User: My target is a YabP/YqfC family sporulation protein from Pumilibacter: MSFFGEMASALGFDEARLALGYNYIVYNGEAVYIEGVKRILRIDENETAFSVAGGVLYVSGKSLNVADICGGSVTVRGEIFAVYTSKALEKQNGGEKQ

My starting nanobody is: QVQLQESGGGLVQPGGSLRLSCAASGFTLNIISMRWYRQAPGEEREFVAFINLVVGITNYADSVKGRFTISRDNGKNTLYLQMNSLKPEDTAVYFCVARDLEAEDSWGQGTQVTVSS

Folding the sequences together gives this model.
Amino acid sequence: MSFFGEMASALGFDEARLALGYNYIVYNGEAVYIEGVKRILRIDENETAFSVAGGVLYVSGKSLNVADICGGSVTVRGEIFAVYTSKALEKQNGGEKQ
Amino acid sequence: QVQLQESGGGLVQPGGSLRLSCAASGFTLNIISMRWYRQAPGEEREFVAFINLVVGITNYADSVKGRFTISRDNGKNTLYLQMNSLKPEDTAVYFCVARDLEAEDSWGQGTQVTVSS
């Protein structure tokens, strides 16, 4: 079992599902490194959007730029205010609809 | 899909003020950010103002910073652009843009602002 597989088992995660997903790391509020990017959907200095497993991942901030695009990995640099997902926002909105 | 309707444009003298409105309808709960762009005859569209509806940050083009204010009304799906200290170079068609959860943009038809001495 790989190190990733051992860690997923210890945390109760499905290793196959984690391997098909995405992840990101925010450094000092100045950079976001993202793995598992399917497509770059939008780039502007206030909002970048990426297609990932299960929806859209947003990086919101100021003076944003996208660099180091390689093999499904992307780095966003700038003043990082928030990272959030379309799936989470849908749940916030969906409680009142029939 | 979101539908947008701009209003509030018109003719104004230099130094004057206008307030543009952008009324949104349709799947408006899915809107995550909104923008104003403008386009003068023969030129490319240029960014004017941005508001993120999730975290509440705003940003402006350098050419309008300190003179224009983007805002929204609470409880209605209306975006505003307050334009003060207007200059002839602000003459353009102003467009409202909404971005939804799928990163799809919807554009209004535009409203004309003319600043003339």

How does it sit?

Advisor: All structures and binding effects here are computed, and none has been tested experimentally. Numbering is sequential along each chain.

The binder's CDR3 forms backbone hydrogen bonds with target Arg42 and Tyr58 and rests Leu101 against a helix. Binder Arg35 and Arg99 pair with target Asp44 and Glu47, while CDR2 covers target Asn46, Phe81 and Tyr84.

User: Indicate whether N30Y with F50S raises, lowers, or preserves binding.

Advisor: It lowers predicted binding sharply. Binder Asn30 in CDR1 only grazes target Asn93, while Phe50 in CDR2 lies against target Asn46. The mutant cannot be placed reliably, and neither mutation can be singled out.

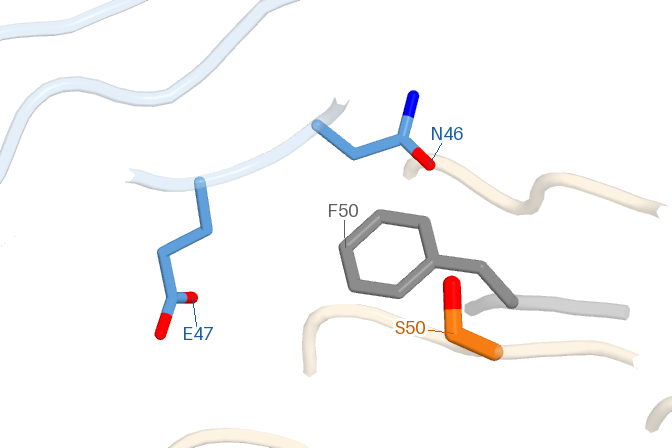
F50S near target Asn46 and Glu47, with the old side chain gray, the new orange and target residues blue. The close-ups each come from a single predicted structure, whose polar contacts are dashed; the text goes by what most predictions agree on, which may be fewer bonds.

User: What would you expect N59D to do to binding strength?

Advisor: Probably strengthen it, making this the running best. The CDR2 residue keeps its hydrogen bond and packing with target Asn46 and now touches target Lys62, which also gains a backbone hydrogen bond with binder Thr58. A negative charge plausibly suits the nearby lysine.

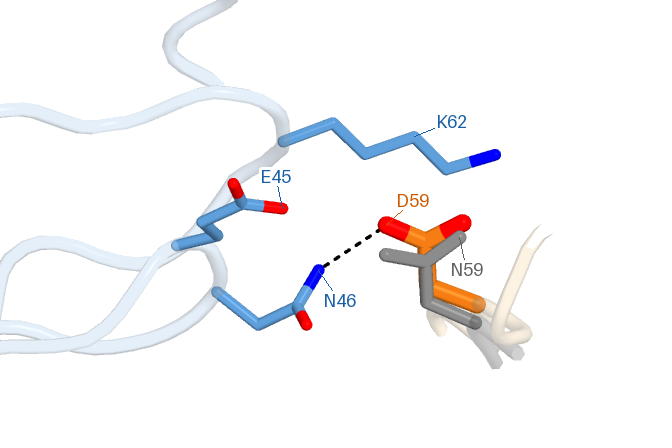
N59D near target Asn46 and Lys62.

User: Is the effect of adding I57T on affinity positive, negative, or null?

Advisor: Positive in the prediction, so it carries forward. In CDR2, threonine keeps isoleucine's contact with target Phe81 but not Gly61, and binder Thr58 loses its new hydrogen bond. These losses don't explain the gain.

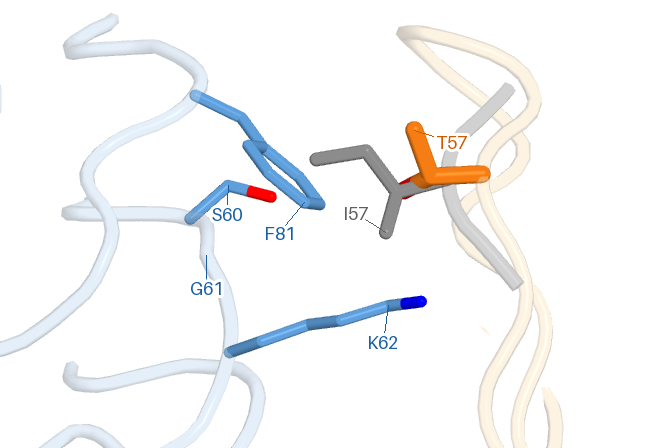
I57T near target Gly61, Lys62 and Phe81.

User: I need a binder at least as good as the running best. Does L101I clear that bar?

Advisor: Yes, it roughly matches it in predicted binding, though it isn't kept. Isoleucine loses target Ser86 but retains packing against Leu89 and Glu90 and the backbone bond to Tyr58. A similar hydrophobic side chain apparently suffices.

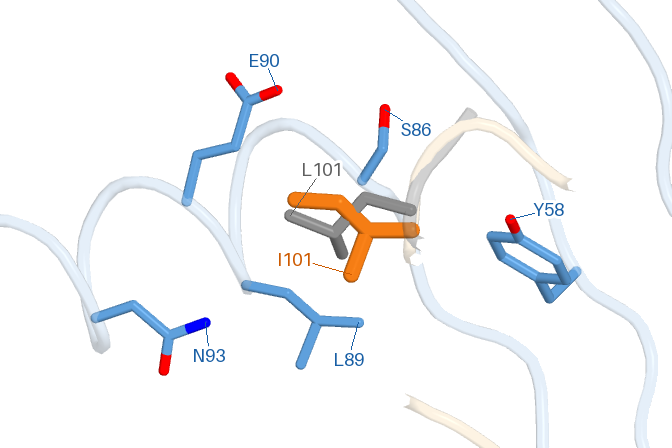
L101I near target Ser86, Leu89 and Glu90.

User: Does the S33N mutant bind more tightly than the running best?

Advisor: No; predicted binding is far weaker. Ser33 in CDR1 hydrogen-bonds to target Glu47, and the mutant finds no convincing binding position. The larger amide may not fit where the hydroxyl does.

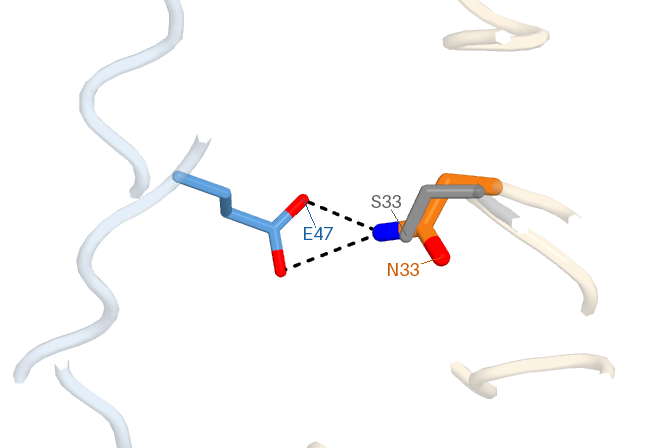
S33N beside target Glu47.

User: Does F50Y with R99M raise, lower, or preserve binding?

Advisor: It lowers modelled binding greatly. Binder Tyr50 adds hydrogen bonds to target Glu47 and Ser60, but neutral Met99 loses the salt bridges to Asp44 and Glu47. Binder Ala103 also loses its backbone bonds. The losses may outweigh the gains, though neither mutation is isolated.

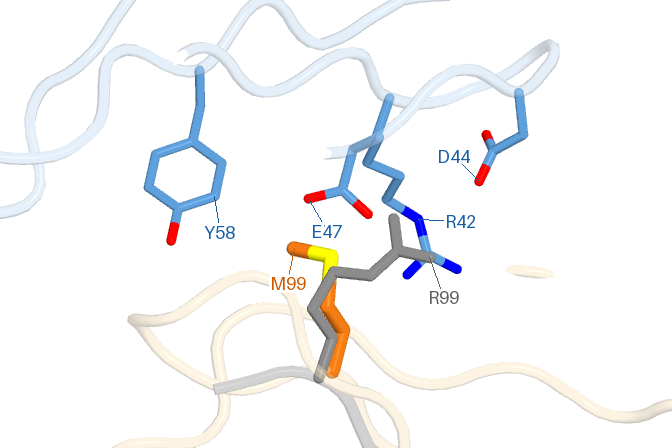
R99M near target Arg42, Asp44 and Glu47.

User: What should E102Y do to binding, if anything?

Advisor: Probably nothing, so Glu102 stays in CDR3. Tyrosine replaces a like-charge approach to target Glu90 with a hydrogen bond and packing. However, binder Ala103 stops packing against target Tyr58, perhaps offsetting that benefit.

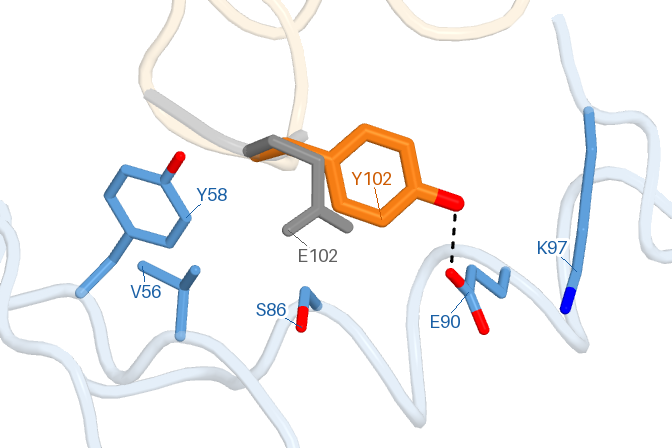
E102Y near target Tyr58 and Glu90.

User: Is the effect of I32V with L101I positive, negative, or null?

Advisor: Negative for computed affinity. Val32 in CDR1 still touches target Tyr58 and adds Leu89, but binder Ile101 loses target Ser86, and binder Ala103 loses its Tyr58 packing. Since L101I alone is neutral, suspicion falls on the shorter Val32 or the combination.

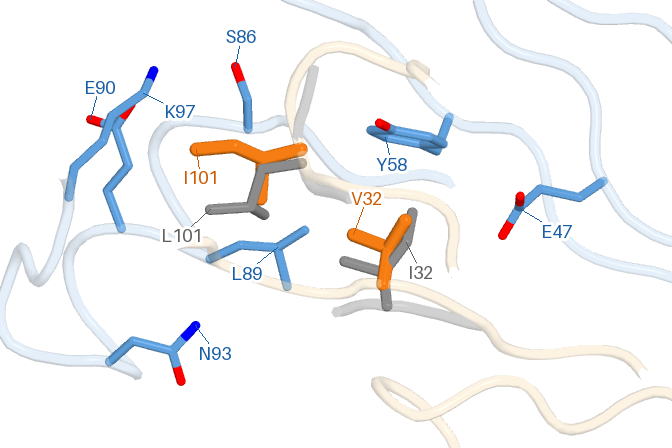
I32V and L101I near target Tyr58 and Leu89.

User: Does L101K at least match the running best?

Advisor: No, it is predicted to fall far short. Lysine forms a salt bridge with target Glu90 and still touches Leu89, but gives up packing against Ser86 and Glu90. Binder Val54 also loses target Leu89. A charge pair seems a poor substitute for leucine's hydrophobic bulk.

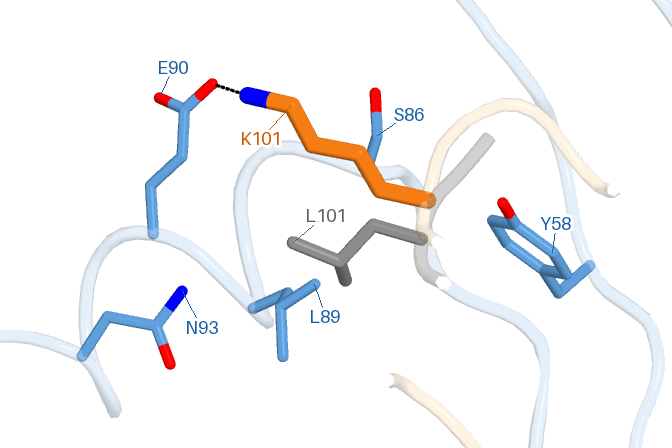
L101K near target Ser86, Leu89 and Glu90.

User: Does the A103T mutant bind more tightly?

Advisor: No; modelled binding is much weaker. Binder Ala103 nestles against target Leu41 and Tyr58. Threonine touches Leu41 and Arg42 but loses both packing and backbone bonding with Tyr58, and binder Asp100 loses its Tyr58 bond too. The branched side chain probably displaces CDR3.

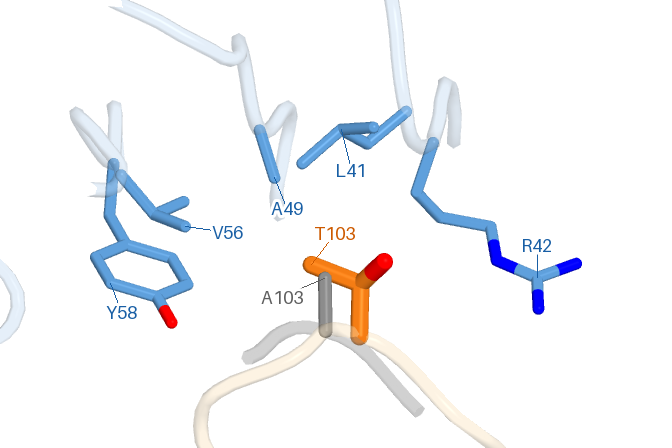
A103T near target Leu41, Arg42 and Tyr58.

User: Indicate whether L29I with V54F raises, lowers, or preserves binding.

Advisor: It lowers expected binding considerably. In CDR1, position 29 loses its backbone bond to target Asn93. In CDR2, Phe54 meets target Tyr84 and Leu89 just as valine does. Either the lost bond or the larger ring could be responsible.

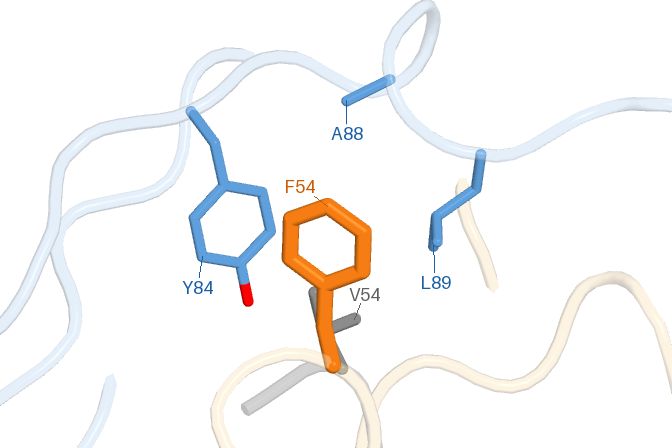
V54F near target Tyr84 and Leu89.

User: What would you expect from V54K with D105I?

Advisor: Probably much weaker binding, and no dependable complex emerges. Lysine puts a charge where binder Val54 meets target Tyr84 and Leu89, while isoleucine removes the CDR3 carboxylate that pairs with target Arg42. Either could be costly.

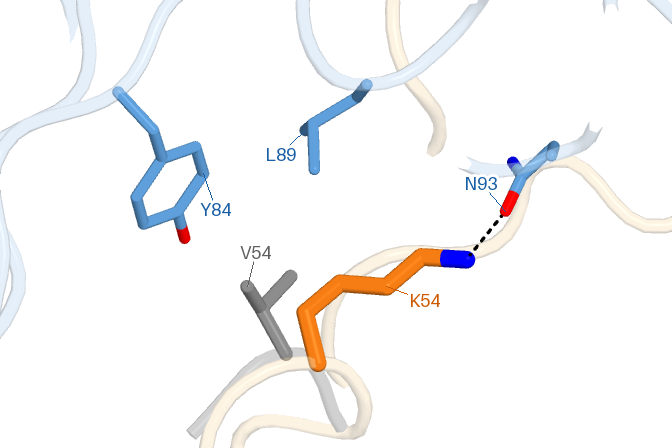
V54K near target Tyr84, Leu89 and Asn93.

User: Is the effect of L101T on affinity positive, negative, or null?

Advisor: Strongly negative, as modelled. Threonine keeps the backbone bond to target Tyr58 but, of leucine's helix contacts, retains only Leu89. Binder Ala103 also loses its Tyr58 packing. Threonine seems too small and polar here.

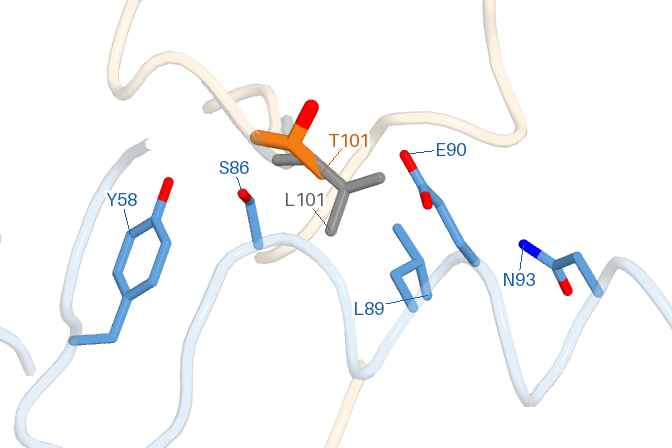
L101T near target Tyr58, Leu89 and Glu90.

User: Does R99N clear the bar set by the running best?

Advisor: No, its predicted binding falls short. The short, neutral asparagine loses the salt bridges to target Asp44 and Glu47 and hardly reaches the surface. Binder Ala103 also loses its backbone bond to target Arg42. Arginine's reach and charge both appear useful.

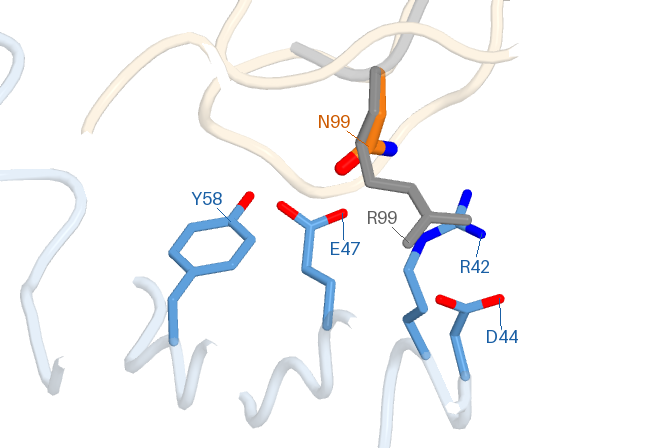
R99N near target Arg42, Asp44 and Glu47.

User: Does the mutant with L29R and V55I bind more tightly?

Advisor: Yes, it is predicted to, and becomes the running best. In CDR2, Val55 only skims the target, whereas the longer isoleucine settles against target Phe81 and Ala82. Binder Arg29 loses the backbone bond to target Asn93 and merely brushes Gly94 and Glu96. Added hydrophobic packing is a plausible cause, but the two effects aren't separated.

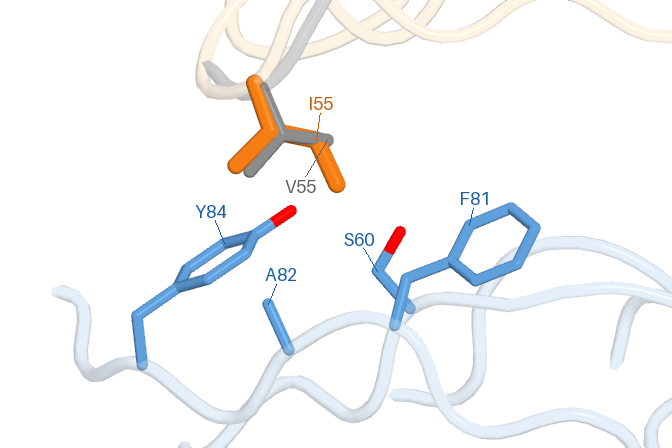
V55I near target Phe81, Ala82 and Tyr84.

User: Does L101Y raise, lower, or preserve binding?

Advisor: It lowers predicted binding. In the running best, binder Leu101 touches target Ser86 and Glu90. Tyrosine keeps both, along with the Tyr58 backbone bond, and adds Leu89. The contacts don't explain the decline, though the ring may fit less comfortably.

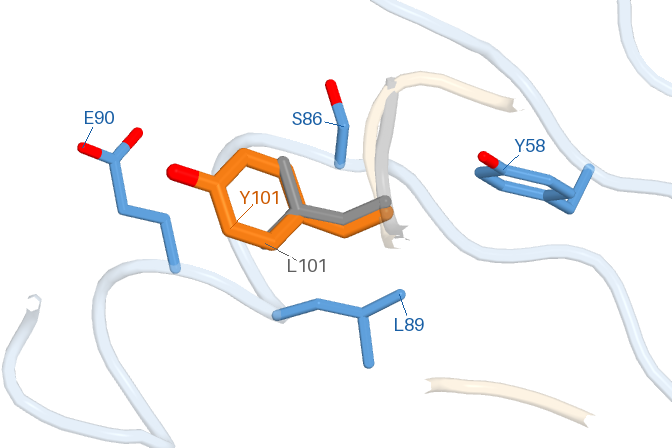
L101Y near target Ser86, Leu89 and Glu90.

User: Which design is best overall?

Advisor: The one carrying L29R, V55I, I57T and N59D, predicted to bind far better than the start: QVQLQESGGGLVQPGGSLRLSCAASGFTRNIISMRWYRQAPGEEREFVAFINLVIGTTDYADSVKGRFTISRDNGKNTLYLQMNSLKPEDTAVYFCVARDLEAEDSWGQGTQVTVSS

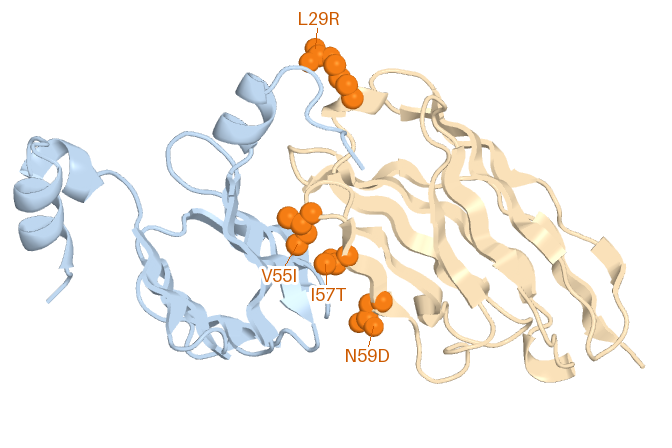
The final complex, with the target pale blue, the binder pale orange and mutated side chains as orange spheres.

User: What does this target want from a binder?

Advisor: The predictions favor keeping binder Arg35 and Arg99 against target Asp44 and Glu47, with the binder's small Ser33 alongside and Asp105 paired with target Arg42. In CDR3, they favor a tiny Ala103, apparently letting the backbone reach target Tyr58, and leucine or isoleucine at 101. In CDR2, they favor Asp59 near target Lys62 and Thr57 near target Phe81, with binder Phe50, Val54 and Ile55 supplying packing.

They argue against enlarging binder positions 33 or 103, removing the charge at 99, or placing a charged, small polar or aromatic side chain at 101, even when that adds a contact.